Editing a minibinder against a cupin domain-containing protein, step by step

The target is a cupin domain-containing protein from Actinomycetes.

Target sequence: MPLARGQVKHALPTLGENTATVVVQHIVMPPGGTTGWHYHPGPLLVVVSQGTLTHTLASDLSTETATAGQAFVEAAGLEHGHVGDNLGTEDLIMYAVYFLPAPDSPLAIDMDLPRPGPAGEPDTAPHP

Starting binder sequence: MKTIPIIIQFPEGADPDDLDLVRDILRQIRELIEEEGEVDPDDYDLSATILPDGTIRIDISAKTKEDANLVAAYALEVLFQ

Structure prediction before any mutation:
Amino acid sequence: MPLARGQVKHALPTLGENTATVVVQHIVMPPGGTTGWHYHPGPLLVVVSQGTLTHTLASDLSTETATAGQAFVEAAGLEHGHVGDNLGTEDLIMYAVYFLPAPDSPLAIDMDLPRPGPAGEPDTAPHP
Amino acid sequence: MKTIPIIIQFPEGADPDDLDLVRDILRQIRELIEEEGEVDPDDYDLSATILPDGTIRIDISAKTKEDANLVAAYALEVLFQ
């Protein structure tokens, strides 16, 4: 569920509970850009500054959006894999805040999953 | 003492010699904490540096993990302004 920016501070104590290191990335994603399917070793907070982030869960293909002034909290673990897409016409500008359980934790772990096709149907490419 | 490093990565990076940038960031964080009144100034410390690659590192230390997490939350609020 996206959060209004003013609600973010209420989530931070829980997000930081088991955190060794925080990494903040300023991300600019052009129209049509994607993160690919991935998950994280710790929880994440994504704060949107411009454009619209479309966030899809691998588990049920449910999709939510966040625009400027909103945020997503992402749970850790393989069961919470997801993909972020910029389906709009302007750059998506956001901050990703990684609450890492160890100093040597990776920021993300890629998943080899098919992308949803047009109208949300994965693997719609023609086959012989 | 409980410590939390915050590593801030920008596409172009910050100028390593821009001491006013890190001082201003720390000033804003301390001001916000004082305004909110949830953490005693004597119970935490902040420092920051810009690394040669343009990454900003903020080091938070506090007497408890709870205070360190609150200070981290205030730091993030300042960064998102």

Every structure and every outcome below is computed; none of these binders has been made or tested in the laboratory, so each statement about binding is a prediction.

Step 1 is the edit Phe80 to Trp. This variant of the binder is predicted to bind the target far less tightly than the best design so far, which here is the starting design. Phe80 lies near the end of the binder's second helix, where its ring packs against the target's Leu45, Val47, Tyr95 and Val97, and its backbone hydrogen-bonds to the target's Arg5. With Trp80 the model settles on no reliable placement, so there are no new contacts to read. A plausible reason is size: tryptophan is bulkier than phenylalanine and may not fit among those side chains. The starting design stays in place.

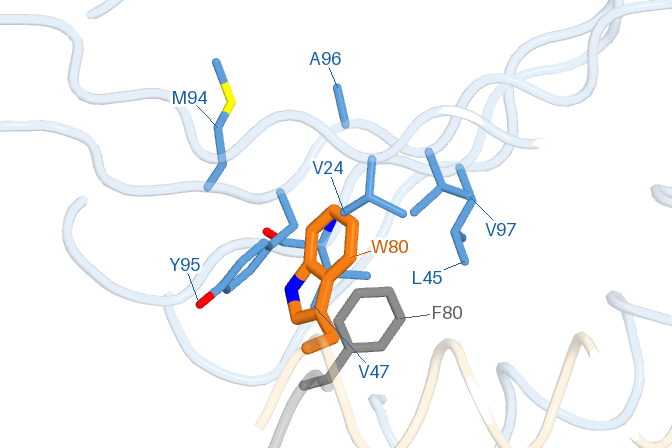
Close-up of Phe80 to Trp laid onto the earlier design's pose, with the old side chain in gray, the new one in orange and target residues including Val47, Tyr95 and Val97 in blue. Each close-up shows one of several predicted models, with close polar atoms joined by dashes; only those that persist from model to model count as bonds in the text.

Step 2 makes two edits together, Leu79 to Phe and Phe80 to Ser. The predicted affinity of this double variant, set against the best design so far, comes out far behind. Leu79, also on the second helix, only grazes the target's Tyr95 beforehand, while Phe80 makes the broad contact described in step 1. Again the variant has no trustworthy pose. Serine is small and polar, so it probably cannot fill the greasy space that phenylalanine occupies, but the two edits came together and their shares cannot be separated. The starting design is kept.

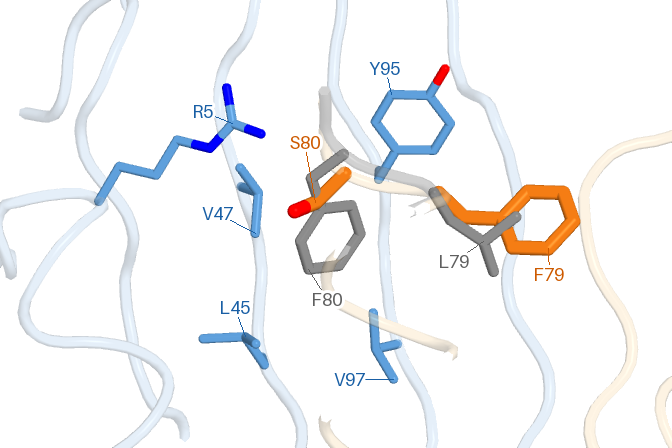
Close-up of Leu79 to Phe and Phe80 to Ser laid onto the earlier design's pose, with the target's Arg5, Leu45, Val47, Tyr95 and Val97.

Step 3 is Pro5 to Val. With this edit, the binder is predicted to bind the target more tightly, a plain gain. Residue 5 is on the binder's first strand, which pairs with a strand of the target. Pro5 touches the target's Thr21 and shares a backbone hydrogen bond with its Val22; Val5 has backbone hydrogen bonds with both Ala20 and Val22. Proline lacks the backbone N-H that strand pairing uses, so fuller pairing is the likely reason. Elsewhere, the binder's Asn69 now reaches the target's Leu15 and Gly16, while a few contacts from Ile6, Leu76 and Phe80 drop away. The Val5 design becomes the best so far and is carried forward.

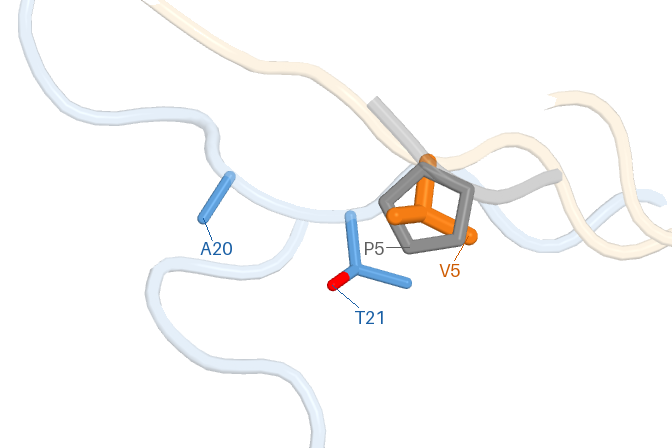
Close-up of Pro5 to Val beside the target's Ala20 and Thr21.

Step 4 is Leu76 to Ile. For the binder against the target, the prediction is a plain regression from the best design so far. Leu76, on the second helix, packs on the target's Val97 and Phe99; Ile76 keeps Phe99 but loses Val97, even as the binder's Phe80 picks up the target's Val47. Both side chains are hydrophobic and of equal size, so the difference may lie in shape, with isoleucine's branch sitting closer to the backbone. Leu76 stays.

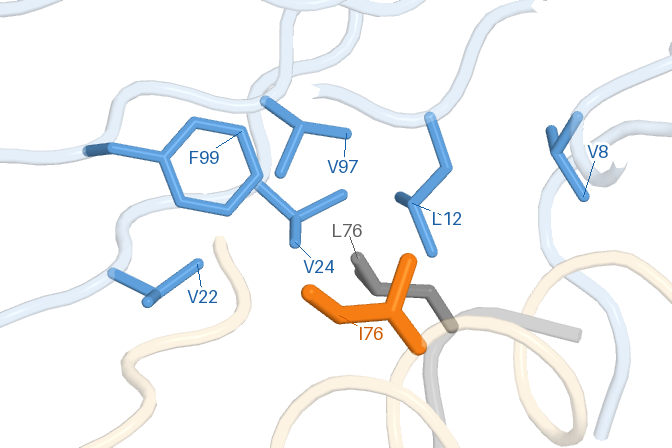
Close-up of Leu76 to Ile near target residues including Val8, Val97 and Phe99.

Step 5 is Ala72 to Leu. Bearing this substitution, the binder is predicted to bind the target with about unchanged strength. Ala72, on the second helix, packs on the target's Leu15. Leu72 instead lightly touches the target's Val22 and Phe99, and the whole binder shifts. The binder's Lys65 trades a hydrogen bond to the backbone of the target's Thr19 for one to that of Glu17, and Asn69 loses its contacts with Leu15 and Gly16. Gains and losses may roughly cancel. The edit is not carried forward.

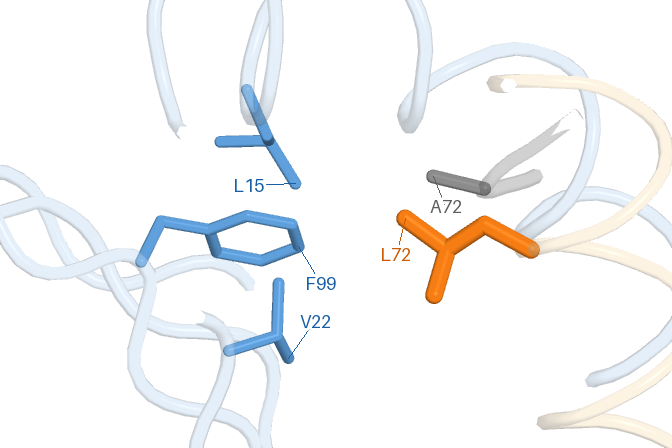
Close-up of Ala72 to Leu with the target's Leu15, Val22 and Phe99.

Step 6 returns to Phe80 to Trp, now in the design that has Val5. The variant is predicted to bind the target far less tightly than the best design so far. This time there is a pose to read: Phe80 packs on the target's Val24, Tyr95 and Val97, whereas Trp80 packs on Val8, Val47 and Val97. The new ring still finds hydrophobic company, but the binder's Asn69, Leu70 and Ala72 lose contacts with the target's Gly16, Leu12 and Leu15. This fits the idea that the larger side chain is accommodated only at a cost to the rest of the helix. Phe80 stays.

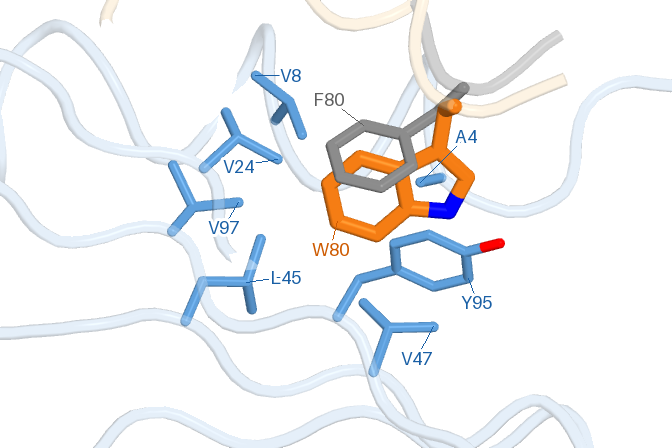
Close-up of Phe80 to Trp in the Val5 design, with target residues including Val8, Val24, Val47, Tyr95 and Val97.

Step 7 combines Ile6 to Leu and Ile7 to Tyr. The predicted affinity of the pair, set against the best design so far, comes out about even. Both residues are on the first strand. Ile6 barely meets the target's Val22 and Val24, while Leu6 packs on Val22. Tyr7 keeps the backbone hydrogen bonds to the target's Val22 and Val24 and the packing on Val23, and adds Thr21. Against this, the binder's Asn69 loses its hydrogen bond to the backbone of the target's Gly16. The contacts do not explain clearly why the additions bring no net benefit. The pair is set aside.

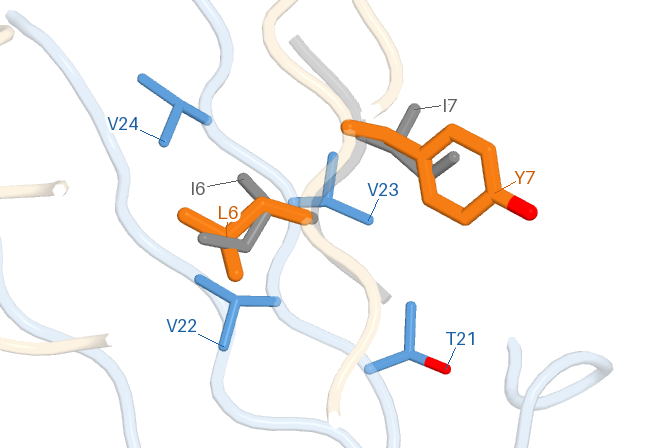
Close-up of Ile6 to Leu and Ile7 to Tyr along the target's Thr21, Val22, Val23 and Val24.

Step 8 is Lys65 to His. With this edit, the binder is predicted to bind the target far less tightly. Lys65, on the second helix, packs on the target's Glu17 and hydrogen-bonds to the backbone of Thr19. His65 only brushes Gly16 and Glu17, and the hydrogen bond is gone. Histidine is shorter than lysine and mostly uncharged at neutral pH, so it is likely a poorer partner for the acidic Glu17. Lys65 stays.

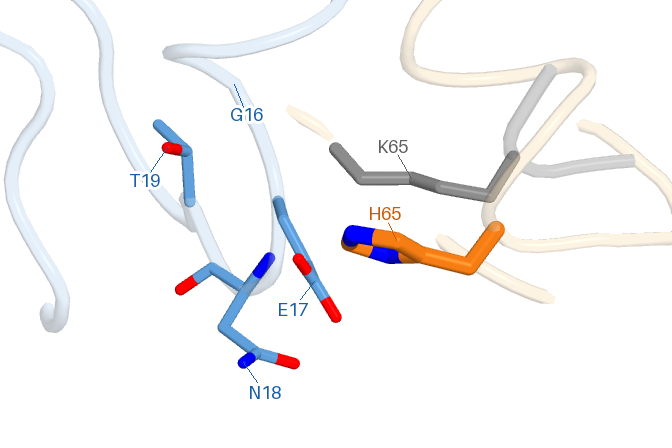
Close-up of Lys65 to His near the target's Gly16, Glu17, Asn18 and Thr19.

Step 9 pairs Ile6 to Leu with Ala72 to Leu. For the binder against the target, the prediction is a plain improvement on the best design so far. Leu6 on the strand and Leu72 on the helix now both pack on the target's Val22, and the binder's Leu76 regains the target's Leu12. Asn69 loses its contacts with Leu15 and Gly16, as in step 5. The likely reason is a shared hydrophobic patch around Val22, but Ile6 to Leu is never tried alone, so the credit belongs to the pair. This design, with Val5, Leu6 and Leu72, is carried forward.

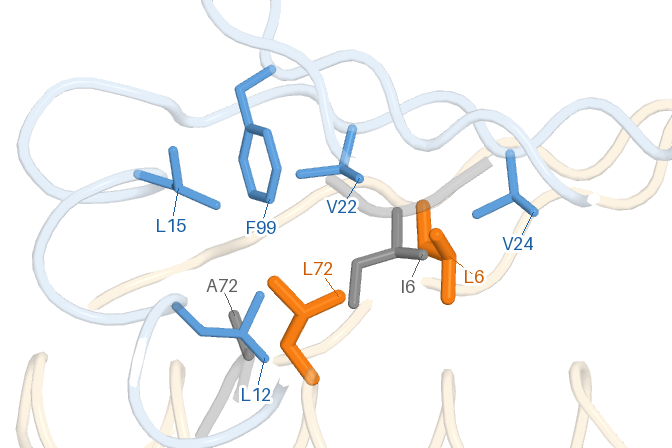
Close-up of Ile6 to Leu and Ala72 to Leu around target residues including Leu15, Val22 and Phe99.

Step 10 is Ala73 to Lys. Bearing this substitution, the binder is predicted to bind the target less strongly. Ala73, on the second helix, lightly touches the target's Lys9 and Leu12. Lys73 packs on Leu12, and the binder's Glu77 gains contact with Lys9, yet the result is worse. One reason may be charge: a second lysine is placed close to the target's own Lys9. Ala73 stays.

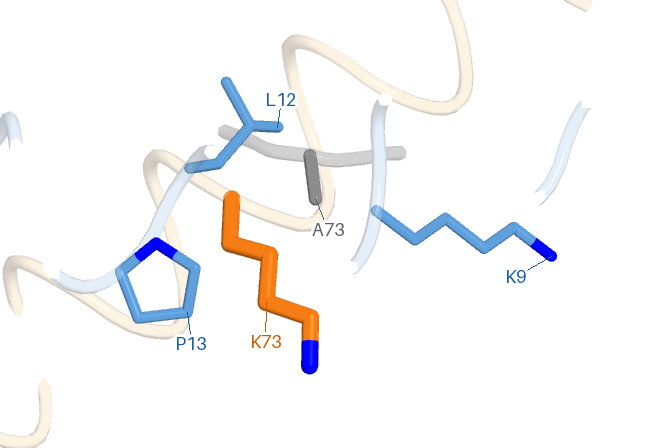
Close-up of Ala73 to Lys with the target's Lys9, Leu12 and Pro13.

Step 11 is Ala73 to Pro. The variant is predicted to bind the target far less tightly than the best design so far. Pro73 packs on the target's Leu12, but losses appear well away from it: Val5 loses its backbone pairing with the target's Ala20, Gln9 its packing on Gln25, and Phe80 its backbone hydrogen bond to Arg5. Proline disrupts helices, which probably disturbs how the binder sits. Ala73 stays again.

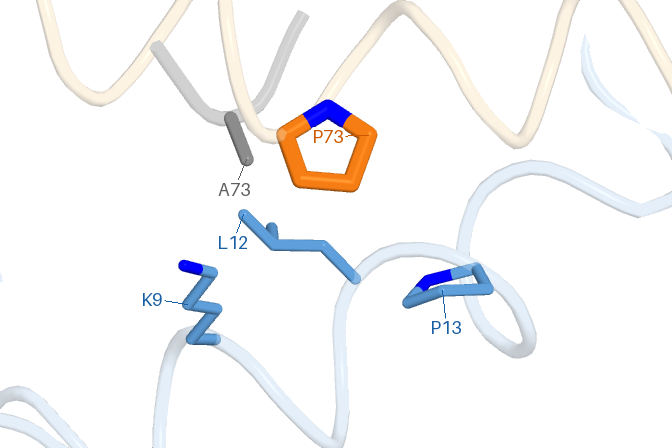
Close-up of Ala73 to Pro with the target's Lys9, Leu12 and Pro13.

Step 12 makes two edits, Leu6 to His and Phe80 to Ser. The predicted affinity of this variant, set against the best design so far, comes out far behind. Beforehand, Leu6 packs on the target's Val22, and Phe80 packs on Arg5, Val47, Tyr95 and Val97. No dependable pose emerges afterward. Both edits put a more polar side chain on a hydrophobic contact, which may be the trouble, though neither can be blamed alone. The best design is unchanged.

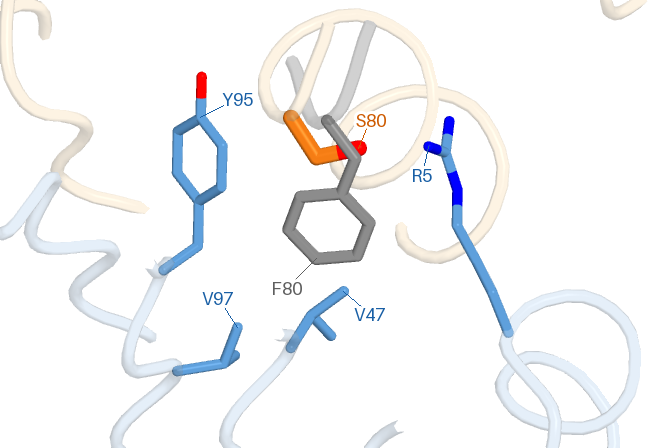
Close-up of Phe80 to Ser laid onto the earlier design's pose, with the target's Arg5, Val47, Tyr95 and Val97.

Step 13 joins Ile7 to Thr with Phe80 to Arg. With these edits, the binder is predicted to bind the target far less tightly. Ile7 packs on the target's Val23 and pairs through its backbone with Val22 and Val24; Phe80 is in its usual hydrophobic setting. The variant's placement is again unreliable. Arg80 would bring a positive charge to a greasy site that also has the target's Arg5 beside it, a likely handicap, but the effect of Thr7 is not isolated. Neither edit is kept.

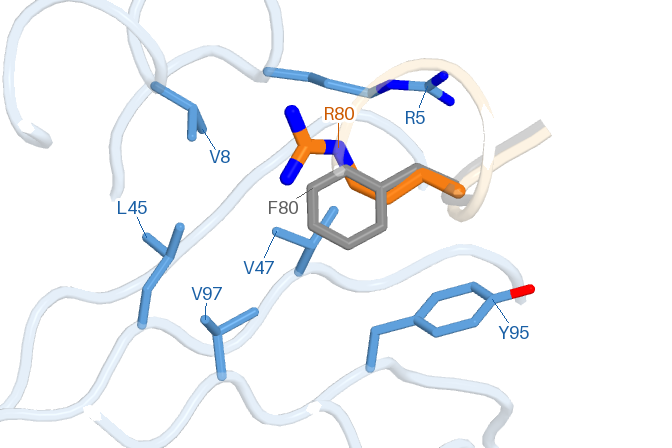
Close-up of Phe80 to Arg laid onto the earlier design's pose, with target residues including Arg5, Val47, Tyr95 and Val97.

Step 14 is Phe80 to Tyr. For the binder against the target, the prediction is a large regression from the best design so far. Tyr80 still packs on the target's Val47, Tyr95 and Val97 and adds Val24, but it loses Arg5, both the packing and the backbone hydrogen bond. Tyrosine is phenylalanine plus a hydroxyl, so the added polar group is probably unwelcome in this hydrophobic setting. Phe80 stays.

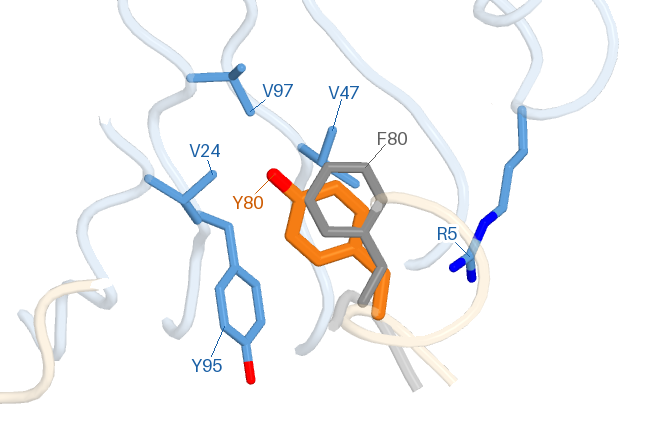
Close-up of Phe80 to Tyr with the target's Arg5, Val24, Val47, Tyr95 and Val97.

Step 15 combines Glu38 to Lys and Leu76 to Asn. Bearing both substitutions, the binder is predicted to bind the target far less strongly. Glu38, in a loop, lightly touches the target's Lys9, and Leu76 packs on Leu12 and Val97. The variant has no reliable pose. Lys38 would set like charges near each other, and Asn76 would put a polar group on a hydrophobic contact; either or both could be responsible. The best design stands.

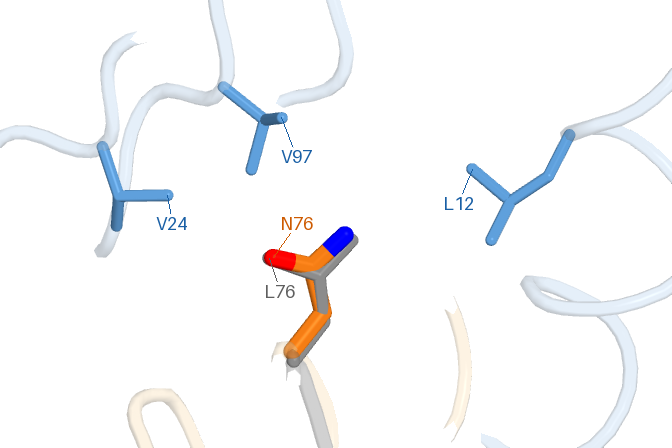
Close-up of Leu76 to Asn laid onto the earlier design's pose, with the target's Leu12, Val24 and Val97.

Step 16 is Ile8 to Leu. The variant is predicted to bind the target about as tightly as the best design so far. On the first strand, Ile8 barely meets the target's Val24, while Leu8 packs on it. The contacts do not show why this closer approach brings no gain; the swap exchanges one hydrophobic side chain for another of equal size. Ile8 is retained.

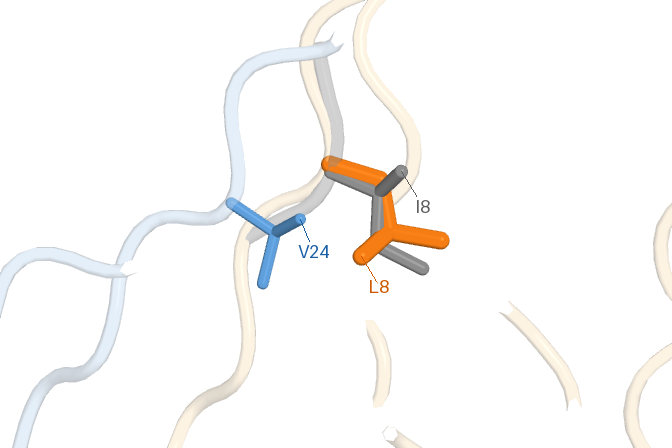
Close-up of Ile8 to Leu beside the target's Val24.

Step 17 is Ile7 to Tyr, alone this time, in the design that has Leu6 and Leu72. Its predicted affinity, set against the best design so far, comes out plainly ahead. Tyr7 keeps the backbone pairing with the target's Val22 and Val24 and the packing on Val23, and adds Thr21. Tyrosine's larger side chain probably covers more of the target strand. Elsewhere, the binder's Glu35 forms a salt bridge with the target's Arg5, Leu70 meets Lys9 and Ala73 meets Val8, while Phe80 gives up its backbone hydrogen bond to Arg5. That bond therefore seems dispensable. The edit is carried forward.

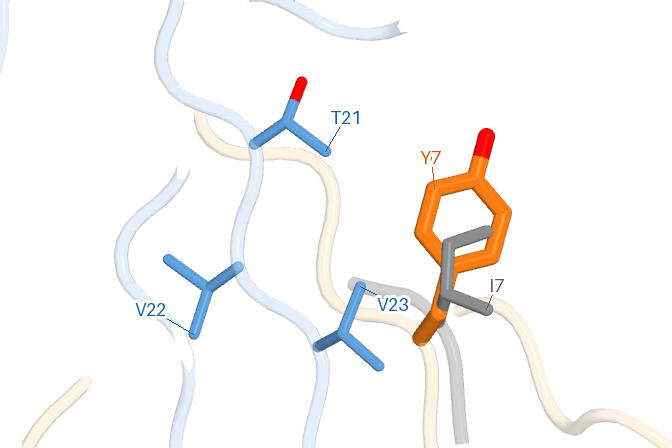
Close-up of Ile7 to Tyr with the target's Thr21, Val22 and Val23.

The overall best design is the one from step 17. It differs from the start by Pro5 to Val, Ile6 to Leu, Ile7 to Tyr and Ala72 to Leu, and is predicted to bind far more tightly than the starting design.

Final binder sequence: MKTIVLYIQFPEGADPDDLDLVRDILRQIRELIEEEGEVDPDDYDLSATILPDGTIRIDISAKTKEDANLVLAYALEVLFQ

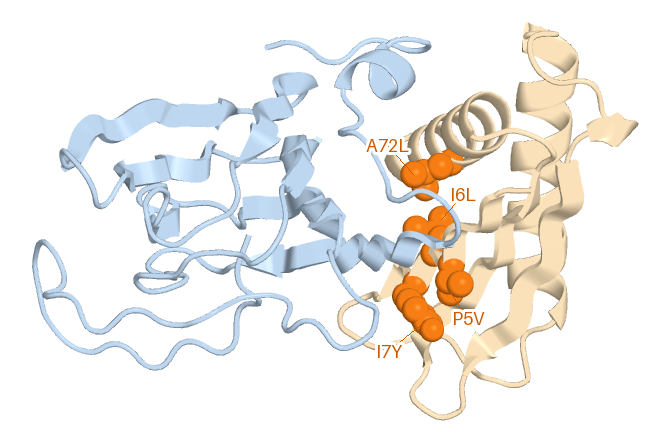
The whole final complex, with the target in pale blue, the binder in pale orange and the side chains that differ from the start as orange spheres.

What does this target want from a binder? The predictions favor a strand that pairs closely with target residues 18 to 26. In the final model, binder residues 3, 5, 7 and 9 carry that backbone pairing. Valine serves position 5 better than proline, and tyrosine suits position 7 once Leu6 and Leu72 are present; alongside Leu6 but without Leu72, it brought no gain. Leucines at 6 and 72 are favored as a pair, both resting on the target's Val22. Position 8 tolerates either isoleucine or leucine.

On the second helix, position 80 is the most demanding. Phenylalanine sits among the target's Leu3, Val8, Leu45, Val47, Tyr95 and Val97, and tryptophan and tyrosine each fare far worse there. Serine and arginine were tried only alongside other edits, but those results point the same way. Position 76 favors leucine over isoleucine, and asparagine looks unpromising, though it was tested only together with Lys38. Position 73 favors small alanine over lysine, and proline there is best avoided.

Charge matters at the rim. Lysine at 65 suits the target's Glu17, and histidine is a poor replacement. The final model also places the binder's Glu35 and Glu36 by the target's Arg5, and Glu38 by its Lys9. Those acids were not tested one by one, but keeping them, and keeping added positive charge away from Lys9, is the safer course.